The target is a protein with a ribosomal eL8/eL30/eS12/Gadd45 domain. Its site combines a basic helix, the following loop and strand, and the C-terminal tail.

Target sequence: MQNKQKTLNLLGLAQKAGKLATGFDAVKISLSKNQAKLIFIGNDVSQNTKDKLNFLIRKKDVKLVDTFSSAEITQALGKERKLVSVTDSGFSKAMIKNLNEGV

Starting nanobody: EVQLVESGGGLVQPGGSLTLSCAASGFFFSYFNLAWYRQAPGKKRELVAGVRKNGKTKYMDSVKGRFTISRDNAKNSVYLQMNSLRAEDTAVYYCAANRNLLTSNGLAYWGQGTLVTVSS

Structure prediction before any mutation:
């Protein structure tokens, strides 16, 4: 089983558990409350979207995952999503572990 | 406003030395990995050296033993000491800051570059 697929499965589980903030405004709120543990952004989003996120997090110690397309994120969540933050440390740590092992 | 400002480029003879500096502002420097890239005319931009926030360094093979990257978090600065310079080191050198060295360059902060010319 690919470690990328394990990460996408965990993303789907995190959504079912109510542990995602989805879309730019919700991600921004999750960051302001220090709830965002890990951020996924589609690797095919516009440079303007990337620049906005990059500025937003310039003073935050948060990790980014840009190894998935918006289509892959959308398929994992069952809804059109290109930007999500994981707001649970347990899910976040498991996802990071899978991505590091899939290197 | 996020800024990375490179300095220290110039003309140097083969076998000579230069120190490049990069001063950062507008973000929390200690949260980022720092790197130097270079781009020669007609060539792709390539990673020269990197230093992670934990201090671990990485070098491209052709500069190992000649170049040293270092960072000073108190001064929000990253440096590239370049010794034993060769003609093939001629390039524009760019400072970059990134949260994860494995993410795309589109999510990095970039400087404007400083020109290094190695010529007799």

All structures and outcomes here are computed predictions, and nobody has measured binding. Numbering is sequential along each chain, not an antibody scheme.

Initially, the nanobody's CDR1 aromatics F27, F28, Y31 and F32 cover target residues R58 to D61, while CDR3 lies against the helix and strand. Each variant is made from, and compared with, the working design, meaning the best so far.

G26Y comes out behind in the prediction. This CDR1 glycine only grazes target R58 and K59, and the variant cannot be placed reliably, so the contacts don't explain the loss.

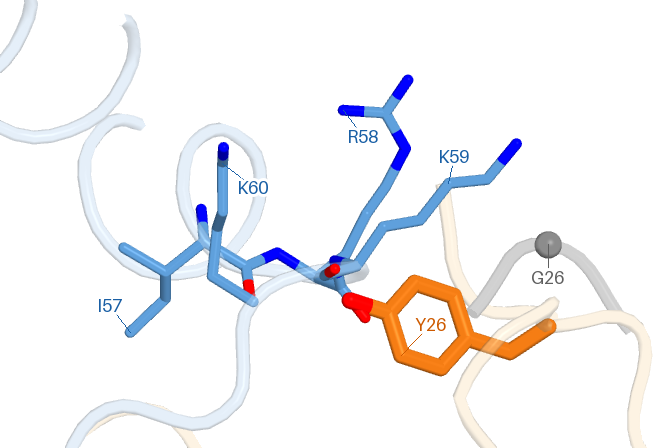
G26Y overlaid on the earlier pose near target R58 and K59, with the old residue gray, the new orange and the target's blue. Here and below, any dashes link polar atoms that lie close in one sampled model; a bond that most other predictions lack is treated as absent in the text.

With F28I+L102D+L107G, predicted binding is reduced. Binder F28 rests on target K59, L102 brushes the tail, and L107 sits against target K50, L64 and D66. The new arrangement is uncertain; glycine removes a packing side chain, but any of the mutations could be responsible.

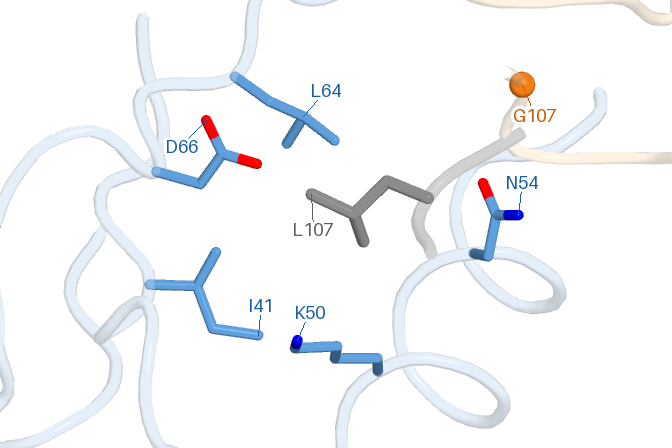
L107G on the earlier pose, beside target K50, L64 and D66.

L107V alone also falls behind. No dependable complex emerges, but the shorter valine may fail to reach target L64 and the aliphatic stem of K50 as leucine does.

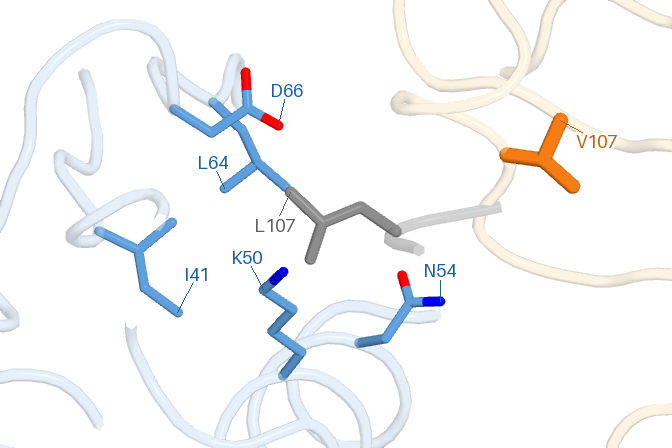
L107V superimposed on the earlier pose, near target I41, K50 and L64.

F28T+Y31R+R99K reduces predicted binding. Binder Y31 lies across target K59, K60 and D61, while R99 hydrogen-bonds to the backbone of target K60 and V62. The variant's contacts are unresolved. Arginine beside lysines could be repulsive, though that change is not isolated.

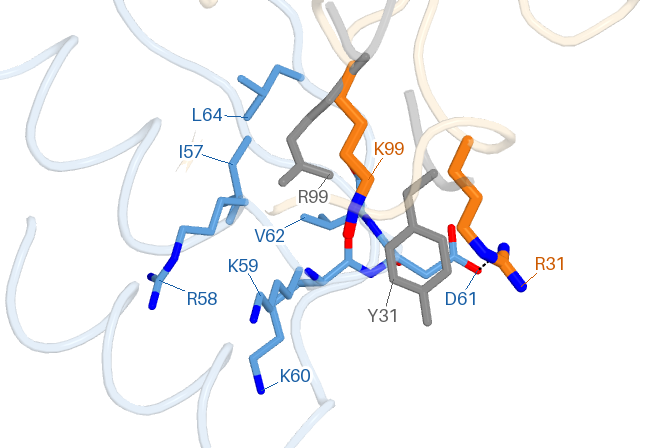
R99K and Y31R with target I57 through V62.

G26R+G106P+Y109L comes out behind. In CDR3, the G106 backbone bonds to target Q47, and Y109 to the backbone of target N54. Proline has no amide hydrogen and leucine no hydroxyl, so both bonds are at risk, but the model offers no trustworthy pose to check.

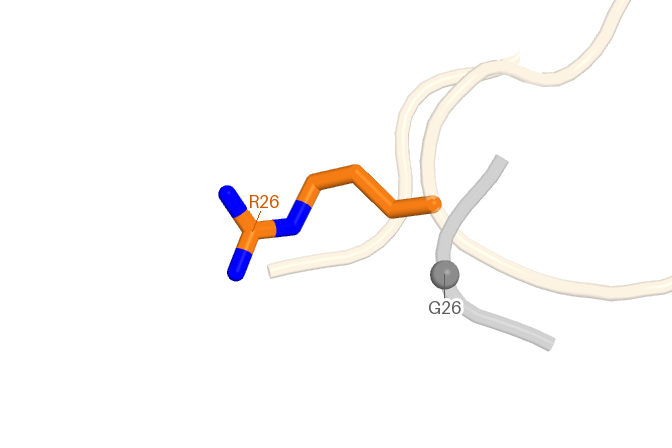
G26R, with no target residue near enough to draw.

For Y31E+S104G+L107N, predicted binding drops. Binder Y31 and L107 supply packing, and S104 hydrogen-bonds to target D66. With the placement unclear, lost nonpolar surface, the missing hydroxyl and a new acid near target D61 are all possible causes.

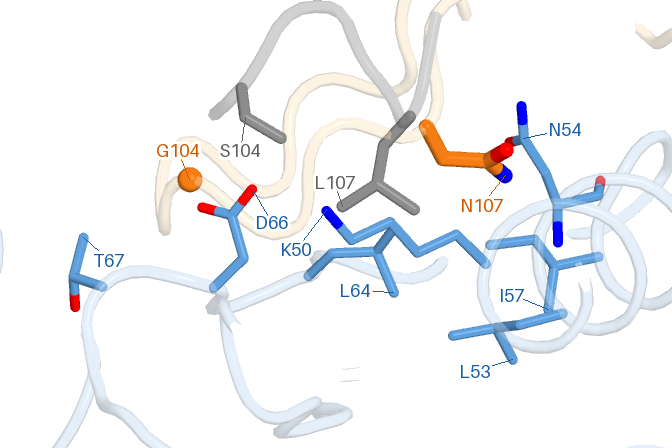
L107N and S104G on the earlier pose, near target N54, L64 and D66.

F28L probably comes out behind. Binder F28 makes a backbone-to-backbone bond with target R58 and leans on K59. Leucine could in principle do both, but its position is poorly defined, leaving the cause open.

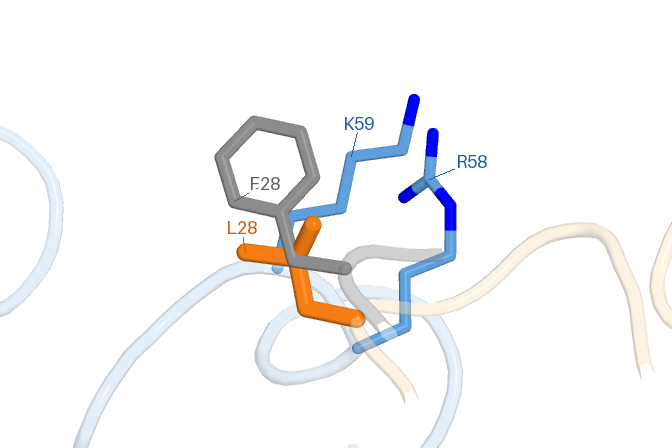
F28L beside target R58 and K59.

R99Q+L102Q+L107F comes out far ahead in the prediction and becomes the working design. Binder Q99 keeps arginine's bonds to the backbone of target K60 and V62, and its own backbone now pairs with target L64. Binder Q102 meets target T67, where leucine only skimmed V103.

Binder F107 retains leucine's packing partners and also reaches target I41 and L53, though the backbone bond to N54 goes. Elsewhere, binder R52 settles against target V103. A better-filled hydrophobic patch and added strand pairing are plausible reasons, but no single mutation can take the credit.

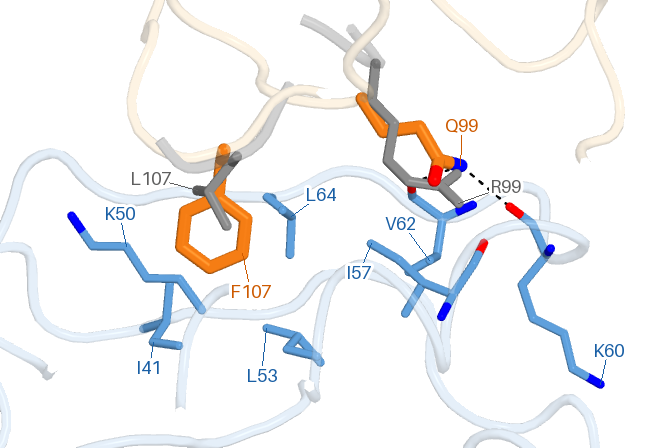
R99Q and L107F among target I41, K50, L53, V62 and L64.

With L101V, predicted binding is improved, and the mutation is kept. Like leucine, this CDR3 valine touches target K63, V65, I96 and L99 and pairs with the L64 backbone. Binder Q102 gains contact with target L99. Valine's own contacts don't explain the gain, although its preference for extended backbones may suit pairing with a strand.

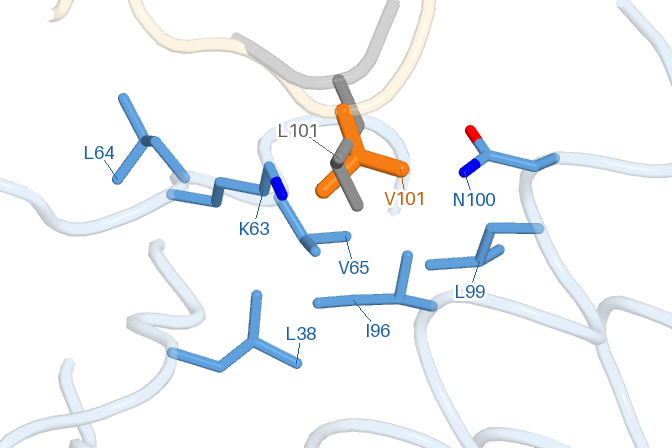
L101V against target K63, V65, I96 and L99.

F27Y+R52Y+F107L lands far behind. Binder F27 contacts target R58, R52 is now only just within reach of target N100, and F107 covers target I41, K50, L64 and D66. The variant has no well-defined pose. Giving up the ring at 107 is a reasonable suspect, though the tyrosines may contribute.

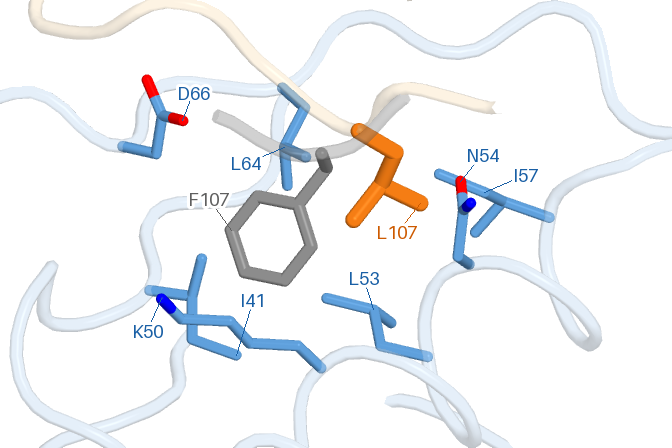
F107L overlaid on the earlier pose, near target I41, K50 and L64.

Y31N sharply reduces predicted binding. The tyrosine's packing across target K59, K60 and D61 gives way to a hydrogen bond with the K60 backbone, and binder Q99 gains one to the backbone of target I57. A broad ring on this loop seems worth more than the new polar contacts.

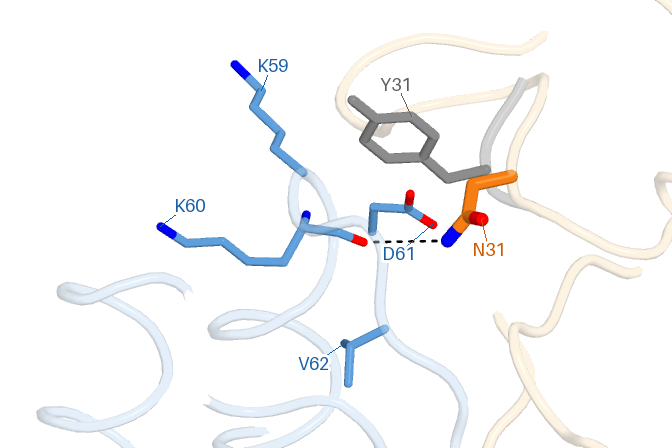
Y31N at target K59, K60 and D61.

R52W+Q99S+Y109R comes out far behind. Binder Q99 reaches the backbone of target K60 and V62, and Y109 lies against target N54 and R58. Serine may be too short and arginine unwelcome beside that basic helix, but the new contacts, tryptophan's included, cannot be established.

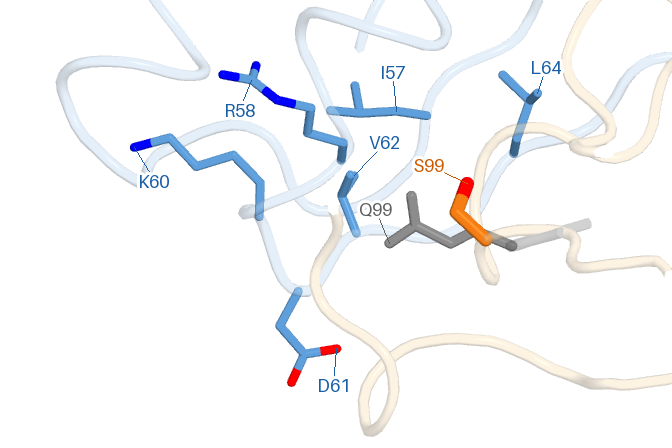
Q99S on the earlier pose, with target I57, K60 and V62.

With F28T alone, predicted binding is greatly reduced. The ring that rests on target K59 is gone, and the model no longer settles on a placement. This working design appears to depend on the phenylalanine, whether for packing or for loop shape.

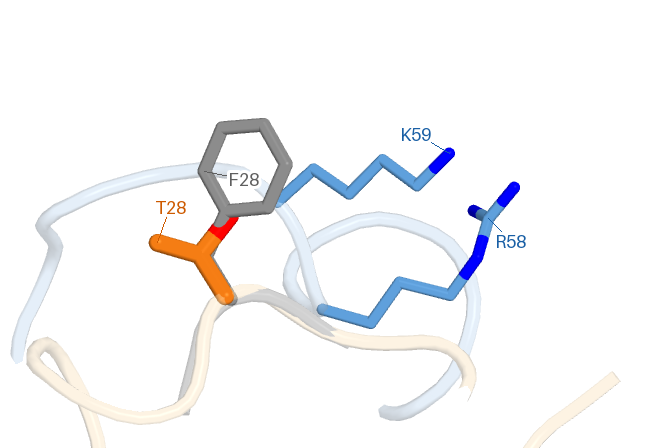
F28T superimposed on the earlier pose, beside target R58 and K59.

F32Q also falls far behind. Binder F32 lies against target R58, and aromatic faces are good partners for arginine. Flexible, polar glutamine presumably cannot offer that surface, although its position is undetermined.

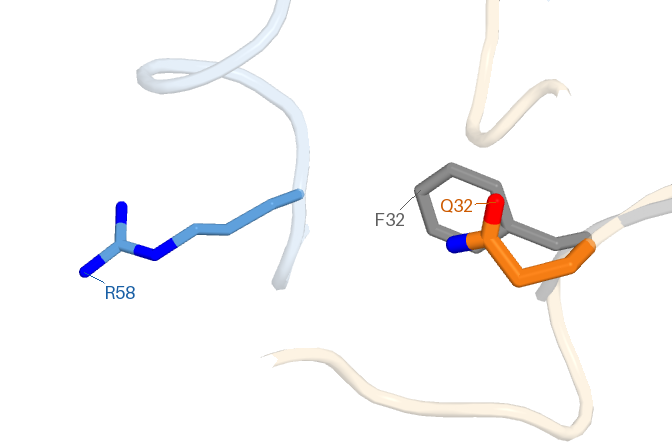
F32Q on the earlier pose, next to target R58.

F27Y+Q99V+Y109H greatly reduces predicted binding. The mutations alter the binder's rings around target R58 and N54 and remove the amide that bonds to the target loop's backbone. Without a credible complex, these effects cannot be separated.

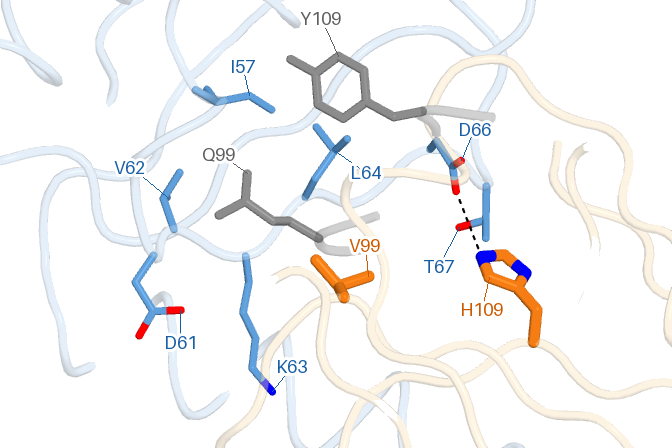
Q99V and Y109H with target I57, V62 and L64.

R52A+Q102M+Y109T trails by a wide margin in the prediction. Binder R52 contributes little contact, but Q102 bonds to the backbone of target L99, and Y109 to that of N54. Methionine lacks the amide and threonine the reach, which may be why the docking becomes uncertain.

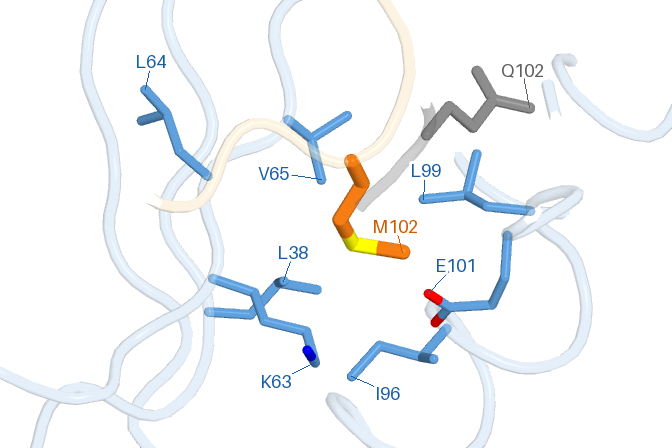
Q102M near target V65, I96 and L99.

For F32Q+K56Y+N100V, predicted binding is much reduced. Binder K56 scarcely reaches target V103, while binder N100 hydrogen-bonds to target D66, which valine's side chain cannot do. No reliable pose results, and since F32Q is costly alone, this says little about the other mutations.

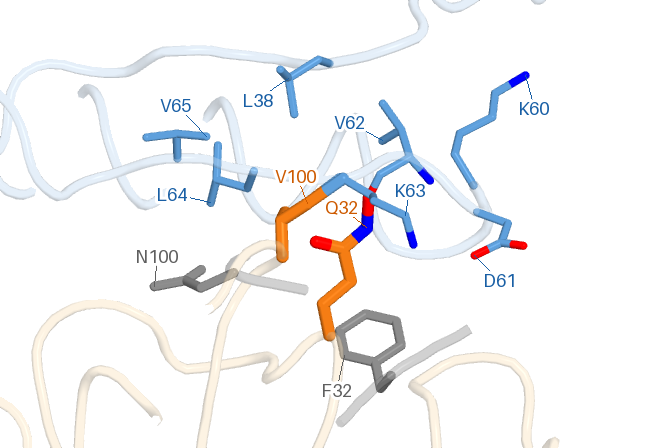
N100V and F32Q with target K60 through V65.

F28T+N100L+G106S comes out ahead in the prediction and is carried forward. Binder T28 keeps the backbone bond to target R58 but loses the K59 packing. Binder L100 trades a hydrogen bond to target D66 for packing against L64 and D66, while S106 stays marginal.

Elsewhere, the binder's G26 backbone bonds to target R58, and binder R52 gains a salt bridge to target E101 and a bond to the G102 backbone. Binder Q99, V101 and Y109 lose contacts with target V62, I96 and R58, respectively. Since F28T alone falls far behind, one or both companions apparently compensate, perhaps through leucine's packing and the closer hold on the tail.

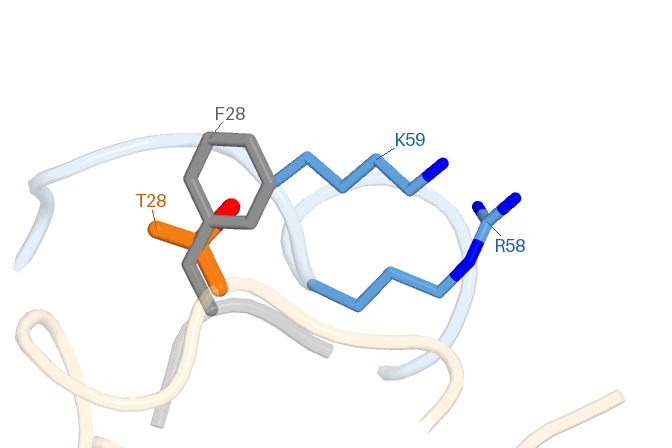
F28T alongside target R58 and K59.

The best design overall is F28T+R99Q+N100L+L101V+L102Q+G106S+L107F, far ahead of the start in the prediction and with a confidently modelled interface.

Final sequence: EVQLVESGGGLVQPGGSLTLSCAASGFTFSYFNLAWYRQAPGKKRELVAGVRKNGKTKYMDSVKGRFTISRDNAKNSVYLQMNSLRAEDTAVYYCAANQLVQTSNSFAYWGQGTLVTVSS

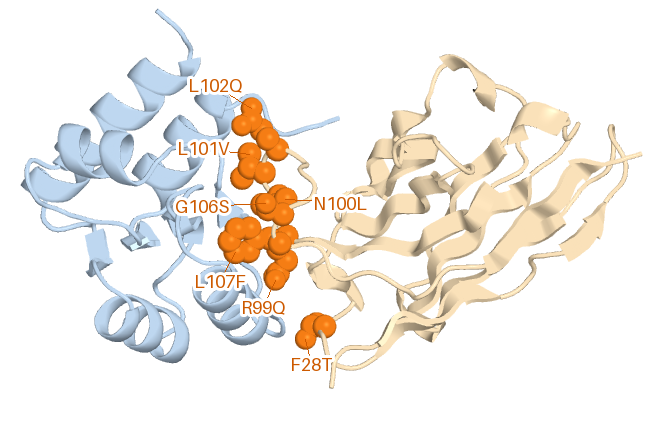
The final complex, target pale blue and binder pale orange, with side chains changed from the start as orange spheres.

For this target, the predictions favor a CDR3 that pairs with the backbone at target L64 and surrounds it with nonpolar side chains: valine at binder 101, leucine at 100 and phenylalanine at 107, reaching toward target I41. Glutamines at binder 99 and 102 bond to exposed target backbone. Of these choices, only the valine is isolated as a gain.

They also favor aromatics along the basic helix and loop, most clearly binder Y31 and F32, with F27 and Y109 retained alongside. Around this core, binder R52, K53 and S104 meet the target acids E101, D61 and D66, respectively.

The changes to avoid are trading the rings at binder 31 or 32 for amides, shrinking 107 and adding bulk at 26. Position 28 depends on context: threonine keeps the backbone bond in the final design, but comes out ahead only together with N100L+G106S.